The site on MthTI, a type II restriction enzyme, posed an awkward chemical problem. A binder had to satisfy exposed backbone groups and a spread of acidic side chains, with basic residues among them and only scattered nonpolar surface to bury. The binder here was a nanobody of 119 residues. All structures and binding effects described here were computed, not measured.

Target sequence: MSNLLQAIMNIKSIQERNLGSYKGVQDSKNRMNQMGVTLEVFLKDAFCNTFDIENKDLVYSEYFSYLGNQNNPPDMILKGGDAVEVKKITGIKTSIQLNSSYPKSKLFVSDSRITEACKNCEDWEVKDIIYAIGTIPNRVLKLMFFVYGDCYAASPSIYQRIVEEVKGGLHSTGLEFSETNELGRINRVDPLGITDLRVRGMWIIKHPIKVFKNIIPPESIKNNNFNLIALMKAEKYKQFPKKDRKRIEAEDNIEVTDVKIKDPDNPAKLLDSVLVRYDEI

Starting nanobody: EVQLVESGGGVVQPGGSLRLSCAASGFTFSKYFMSWVRQAPGKGPEWVSRIKGKGSATYYADSVKGRFTISRDNSKNTLYLQMNSLRPEDTALYYCARWFYGDTMDQSSSQGTLVTVSS

Here is the predicted structure of the unmutated complex.
């Protein structure tokens, strides 16, 4: 059974092996070839340790209860474990597009945006969700940031209140609205009745490097060849198997540190958290 | 109870050297980045240096780069600052701090160790 700590260890291992293999090789072409795959496939291989395996689908079926499509969250669910949502961006100044789904502190089986296959992949009601954010300037993965939704997103009620107020405002116009999962839909708005207006919320969120600058010193990421950062509540870290925690804590080039973060629901409150760092210079 | 006890300060001539120590107790030392911070008379605190929990990387303020070296011995729960080529403007009370939330640094109480650089 896989988890984020195992994925971090597997990424470290492949990064160290690739560096040993590629010393002296031209940088631009090798960086593209080092990934060789999409960020989503890279992450699946990280959880399954399948970077070098030809028959990955058999191993994936052993570790994932759900593998998603591009239109519906999440991108994957680990068997008996966390959900993962993958985001690829080119830089830390770029806000992350979440489209019509506000950010999730947790994933609920009742979420209207998940597929029936996802709802039925296990017996579950709520799962932790990892936002796996790859920052890939010039087609080279420079930063892999794993952040749990309950460190990053507010509770659903905060976003739902805004959605309901906007919907209420639209309906107060006196126009005839169709039932929809969107903010609103107004059909037949033109004299021929052939034009519909769709009103959608397009949610964005700041890059976690900008959100968590108080626990990630800028000097610690500047000029590194690769940064891996994982952020979780201390209570989540303690839930990982003791063997996996001891293994990652023993690694000389992985830093597992105690930090505090602002509560996404109340920035006056600080939460005990764990920051995991693997830096490749 | 978290305790940080600094030692190694003293009076030294410009160009001299000192080695500061910080003995830590009451917490798991290796789980924290550690910093040296100094406060000159009549001035606010100034960050000097920081080291990762396992000592794998070190960071310095521009004013001390090349002259100061931060290190740690996790088996002894001790943080060090080797200060070379000391200047009069390095005169300050030096204290160590746990780093776990921004520039607000550590909540631990310590008295620091005084470094005086004078001819």
């Amino acid at each position: 059974m896989s988890n984020l700590l195992q994925a971090i260890m597997n990424i470290k291992s492949i990064q160290e092996r690739n560096l040993g293999s590629y010393k002296g090789v031209q940088d631009s072409k090798n960086r593209m070839n080092q990934m060789g795959v999409t960020l989503e496939v890279f992450l699946k291989d990280a959880f399954c340790n399948t970077f070098d395996i030809e028959n990955k689908d058999l191993v994936y079926s052993e570790y994932f209860s759900y593998l998603g499509n591009q239109n519906n969250p999440p991108d994957m669910i680990l068997k008996g474990g966390d959900a993962v949502e993958v985001k690829k961006i080119t830089g830390i100044k770029t806000s992350i597009q979440l489209n019509s789904s506000y950010p999730k502190s947790k994933l609920f089986v009742s979420d209207s945006r998940i597929t029936e296959a996802c709802k039925n992949c296990e017996d579950w009601e709520v799962k932790d969700i990892i936002y796996a954010i790859g920052t890939i300037p010039n087609r080279v993965l420079k930063l892999m940031f794993f952040v749990y939704g309950d460190c990053y997103a507010a509770s659903p009620s905060i976003y739902q209140r805004i959605v309901e107020e906007v919907k209420g405002g639209l309906h107060s116009t006196g126009l005839e609205f169709s039932e929809t999962n969107e903010l609103g839909r107004i059909n037949r708005v033109d004299p021929l009745g052939i034009t519909d207006l769709r009103v959608r919320g397009m949610w964005i969120i700041k890059h976690p490097i900008k959100v968590f600058k108080n626990i990630i010193p800028p000097e610690s990421i500047k000029n590194n060849n690769f940064n891996l950062i994982a952020l979780m509540k201390a209570e989540k870290y303690k839930q990982f198997p003791k063997k996996d925690r001891k293994r990652i804590e023993a690694e000389d080039n992985i830093e597992v540190t105690d930090v505090k973060i602002k509560d996404p629901d109340n920035p006056a409150k600080l939460l005990d958290s764990v920051l995991v760092r693997y830096d490749e210079i | 109870e978290v305790q940080l006890v600094e030692s190694g300060g003293g009076v030294v001539q410009p160009g001299g050297s000192l080695r500061l120590s910080c003995a830590a107790s009451g917490f798991t030392f290796s789980k924290y980045f550690m910093s040296w911070v100094r406060q000159a008379p009549g001035k606010g605190p100034e960050w000097v240096s920081r080291i990762k929990g396992k000592g794998s990387a070190t960071y310095y303020a521009d004013s001390v780069k090349g002259r100061f070296t931060i290190s740690r011995d996790n088996s002894k729960n001790t943080l060090y600052l080797q200060m070379n080529s000391l200047r009069p403007e390095d005169t300050a009370l030096y204290y160590c701090a746990r780093w776990f939330y921004g520039d607000t640094m550590d909540q631990s109480s310590s008295q620091g160790t005084l470094v005086t650089v004078s001819s």

Numbering is sequential along each chain and follows no antibody scheme. In the starting model, binder K31, F100 and G102 made backbone-to-backbone hydrogen bonds with target D258, K260 and N214, respectively. The binder loop from K52 to S56 gathered around target E255, and binder R50 formed a salt bridge with target E219. Each step was compared with the working design, the best variant up to that point.

## Step 1: F33S

The binder was changed by F33S, and predicted binding was impaired. The phenylalanine had rested against target P217, E255 and T257. With serine, no reliable pose emerged, probably because so small a side chain could not cover that surface.

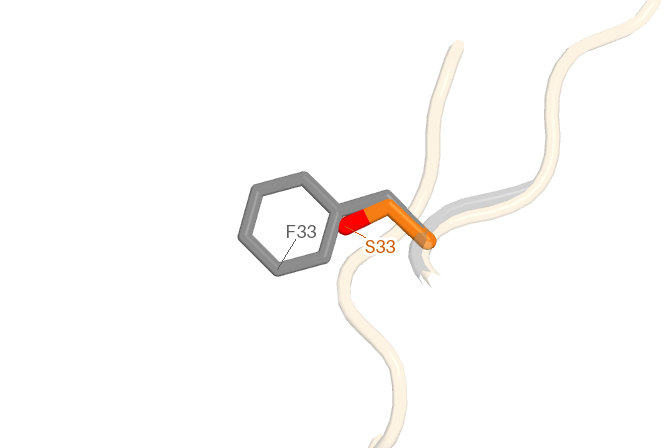
F33S, with the old binder laid onto the new pose and no target residue near enough to draw; close-ups show the old side chain in gray, the new in orange and target residues in blue. The close-ups each come from a single predicted structure, whose polar contacts are dashed; some don't hold up in repeat predictions, and the text doesn't count them.

## Step 2: F33K

With F33K, the binder's modelled hold on the target loosened. Its placement was again uncertain. Lysine offered length and a charge complementary to target E255, so the result suggested that the flat ring mattered more than either.

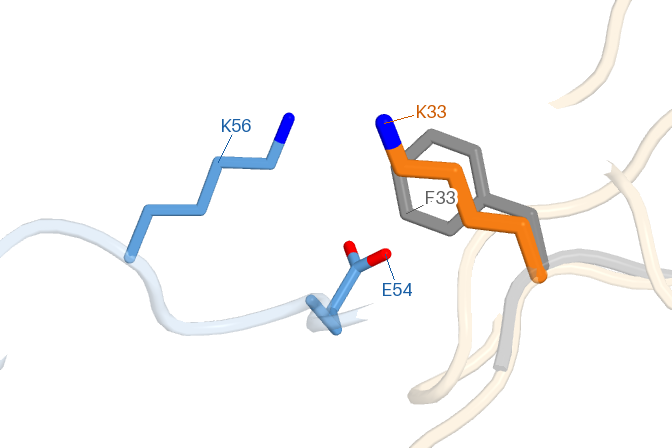
F33K, with the old binder laid onto the new pose and target E54 and K56 drawn.

## Step 3: F33W

The outcome of F33W was a predicted gain in binding. Tryptophan kept the contact with target P217 and reached S220, while giving up E255 and T257. Its broader ring plausibly fitted the surface around the proline better. The substitution entered the working design.

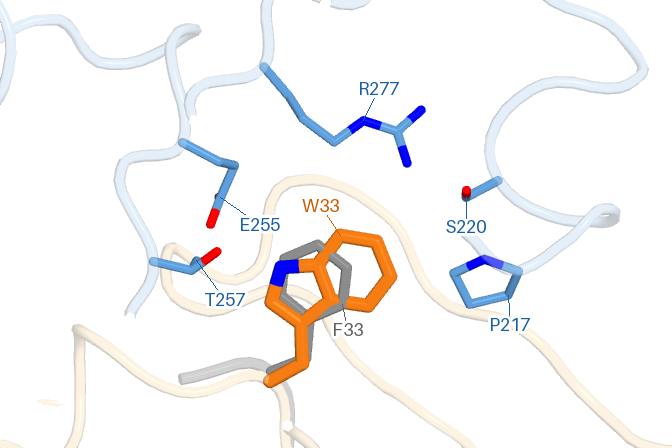
F33W among target P217, S220, E255, T257 and R277.

## Step 4: K31I

The thing to know about K31I is that it greatly weakened the computed interaction. In the working design, binder K31 made a salt bridge with target E249 as well as its backbone bond to D258. Isoleucine could not pair with a carboxylate, and the variant had no dependable pose.

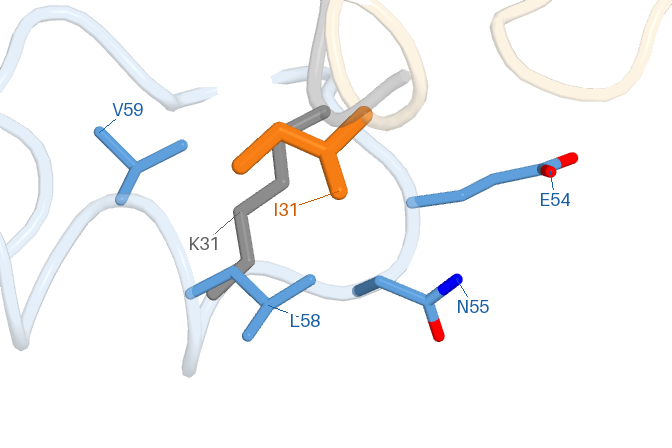
K31I, with the old binder superposed on the new pose and target E54, N55, L58 and V59 drawn.

## Step 5: K31V

K31V was a large loss for predicted binding. Valine likewise removed the charge that had met target E249, and the binder could not be placed with confidence. Both replacements branch close to the backbone, which might also have disturbed the bond to target D258.

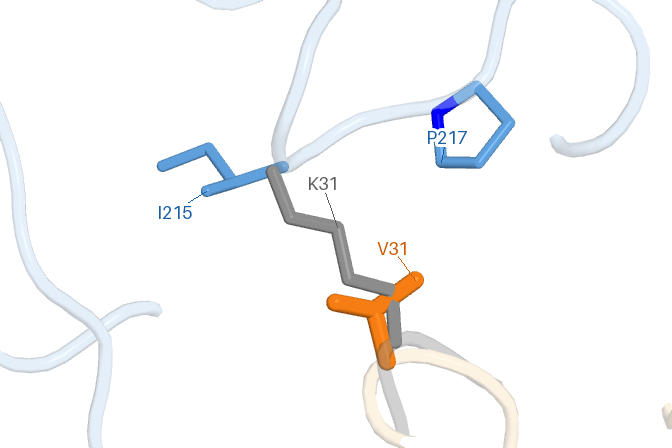
K31V, with the old binder laid onto the new pose and target I215 and P217 drawn.

## Step 6: G102S

The binder received G102S, and what followed was weaker predicted binding. The glycine had bonded to target N214, backbone to backbone, whereas the serine variant found no clear pose. That close approach may have required glycine's flexibility or its lack of a side chain.

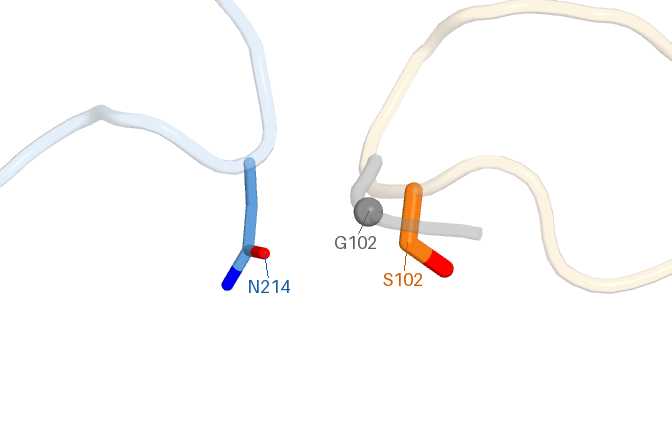
G102S beside target N214.

## Step 7: A57L

With A57L, the computed grip on the target slackened. The alanine had no steady target contact to lose, and the leucine variant gave no trustworthy pose, so the contacts did not explain the result.

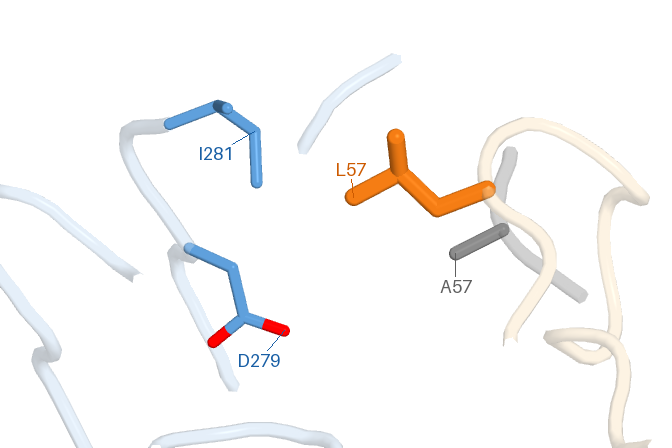
A57L with target D279 and I281.

## Step 8: A57I

A57I brought no real change in predicted binding. Isoleucine only grazed target D279 and I281, while binder W33 picked up a contact with target T257. These additions were apparently too marginal to matter, and the working design kept alanine.

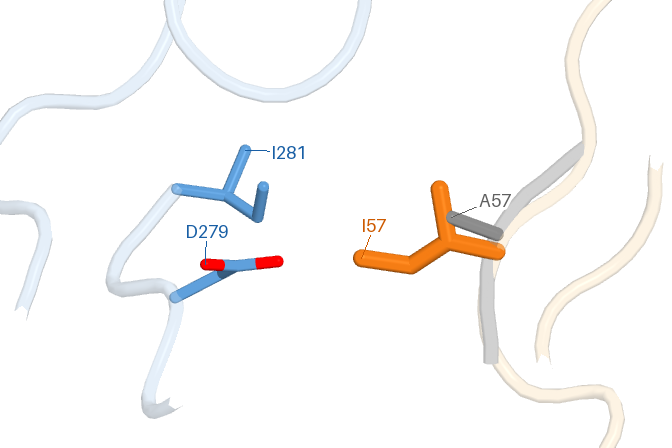
A57I with target D279 and I281.

## Step 9: A57Y

The point about A57Y is that it strengthened the modelled interaction. Tyrosine lay against target I281, a nonpolar partner suited to its ring. Elsewhere, binder W33 gained packing and a hydrogen bond with target E255, and binder W47 met target E219. The benefit may therefore have come partly from a resettling of the interface. Y57 was carried forward with W33.

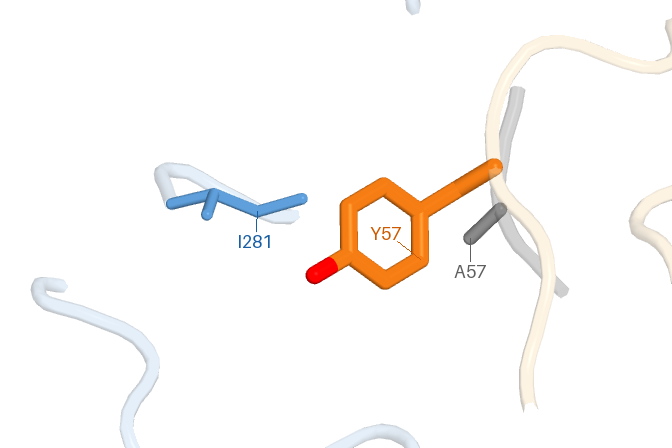
A57Y beside target I281.

## Step 10: S56I

S56I was a heavy loss for computed binding. The serine had only brushed target D252 and E255, yet the isoleucine variant had no convincing pose. Such light contacts hardly explained the size of the effect, though a bulky nonpolar group may have crowded the loop beside those carboxylates.

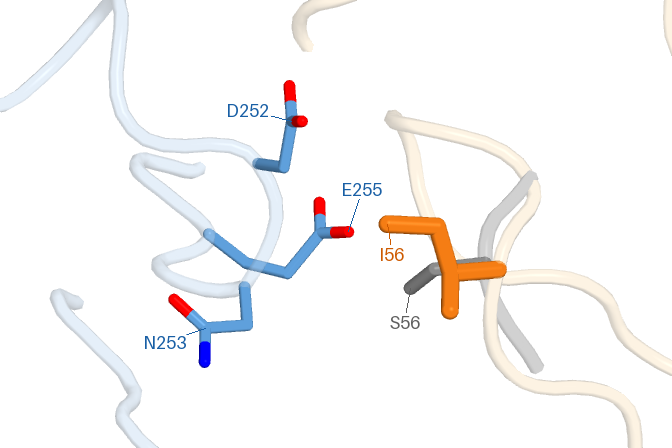
S56I with target D252, N253 and E255.

## Step 11: Y57R

The binder was altered by Y57R, and predicted binding suffered badly. The ring that had covered target I281 was gone, and no reliable arrangement took its place. Arginine might have been expected to suit nearby target D279, but charge and reach seemed poor substitutes for aromatic packing.

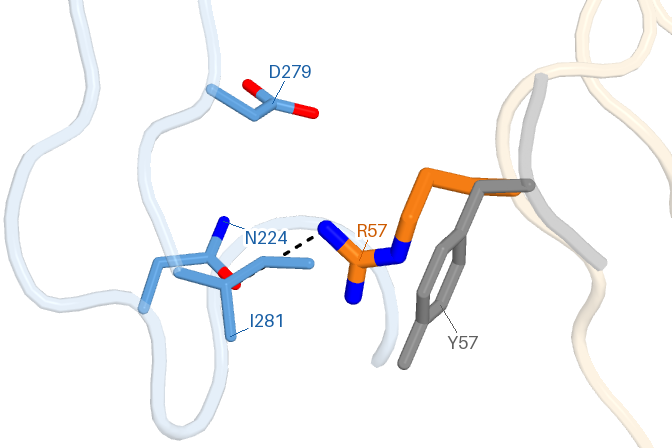
Y57R with target N224, D279 and I281.

## Step 12: K31S

With K31S, the binder's predicted hold loosened sharply. By now the lysine lay against target D258 and retained its backbone bond there, without the E249 salt bridge. Serine left the pose unresolved. Since it is neither branched nor hydrophobic, the simplest reading of all three substitutions was that lysine's long, positive side chain suited this acidic patch.

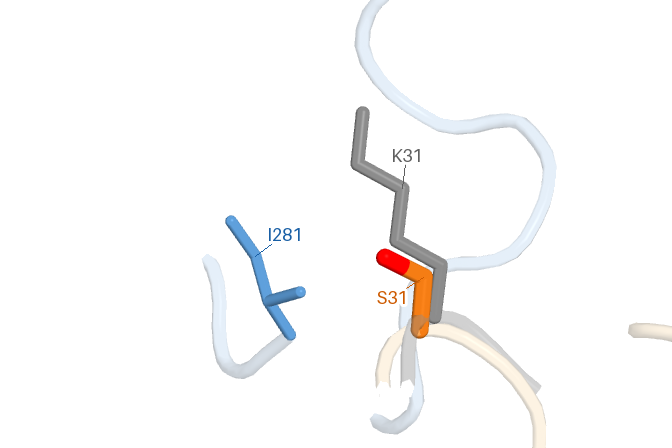
K31S, with the old binder superposed on the new pose and target I281 drawn.

## Step 13: Y101S

The outcome of Y101S was a large loss of modelled binding. The tyrosine had hydrogen-bonded to target N214 and nestled against N214, K262 and L270. Serine kept a hydroxyl but lacked the ring that spanned those residues, which probably explained why no firm pose was found.

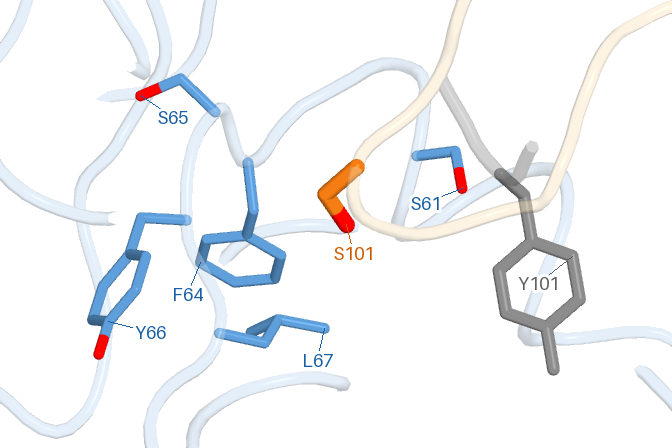
Y101S, with the old binder laid onto the new pose and target S61, F64, S65, Y66 and L67 drawn.

## Step 14: K52S

The thing to know about K52S is that it greatly strengthened the predicted interaction. The lysine had leaned on target E255 and formed a salt bridge with D279. Serine gave up that bridge but stayed against E255 and hydrogen-bonded to it, and the backbones of binder G55 and S56 gained bonds to the same glutamate. Binder W33 shifted from target S220 and E255 to T257.

The smaller residue probably let the loop close around the carboxylate. It may also have relieved repulsion, since the lysine had sat near target R277 in the starting model. S52 joined the working design.

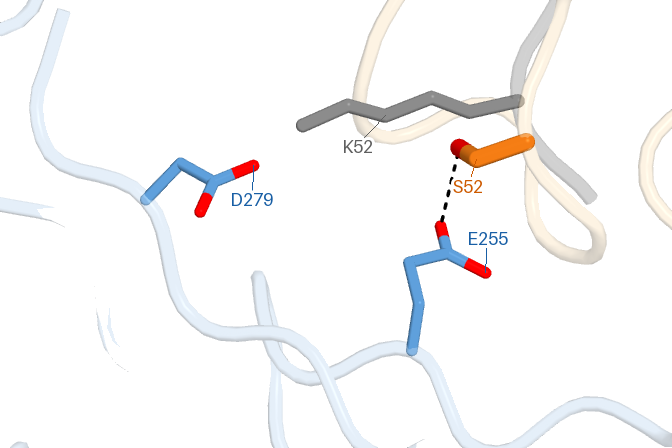
K52S with target E255 and D279.

## Step 15: G55K

G55K was a loss for predicted binding. The glycine's backbone hydrogen bond to target E255 gave way to a glancing contact from lysine, despite the favorable charge. A new bond from binder W99 to the backbone of target I215 apparently did not compensate. Glycine likely allowed the turn that presented the backbone to the glutamate, and it was retained.

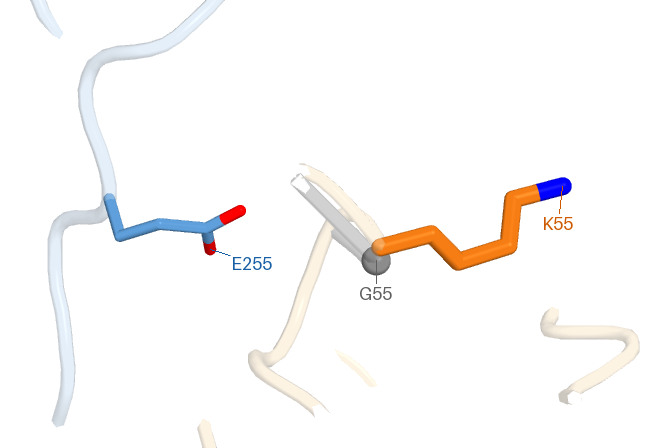
G55K beside target E255.

## The resulting design

The best variant was that of step 14, which combined F33W, K52S and A57Y. It ranked far above the start in predicted binding, and its interface was modelled with confidence.

Final nanobody: EVQLVESGGGVVQPGGSLRLSCAASGFTFSKYWMSWVRQAPGKGPEWVSRISGKGSYTYYADSVKGRFTISRDNSKNTLYLQMNSLRPEDTALYYCARWFYGDTMDQSSSQGTLVTVSS

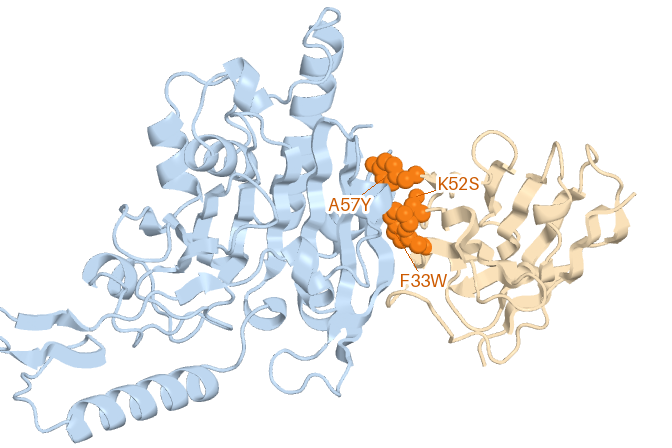
The whole final complex, with the target in pale blue, the binder in pale orange and the side chains that differ from the start as orange spheres.

## What this target wants

The predictions favored a compact loop of hydrogen-bonding groups around target E255. Binder S52 and S56 supplied hydroxyls, and G53 through S56 supplied backbone, while K54 also bonded to the backbone of target E249, E251 and I254. Small residues did best at binder positions 52, 55 and 56.

Aromatic rings were preferred beside that loop. Binder W33 ended up against target T257, and binder Y57 against target E255 and D279, with hydrogen bonds to the backbone of N253 and D279. Farther along, the models favored binder Y101 across target N214, K260, K262 and L270, with lysine at binder position 31 and glycine at 102, where the two backbones paired. Binder R50, Y59, W99 and F100 also lined the interface, but were never varied.

The choices to avoid, by these predictions, were trimming the tested rings to serine, adding bulk to the tight loop, and placing positive charge merely because an acid lay nearby. Lysine at binder positions 33, 52 and 55 and arginine at 57 all ranked below a neutral residue that appeared to fit better.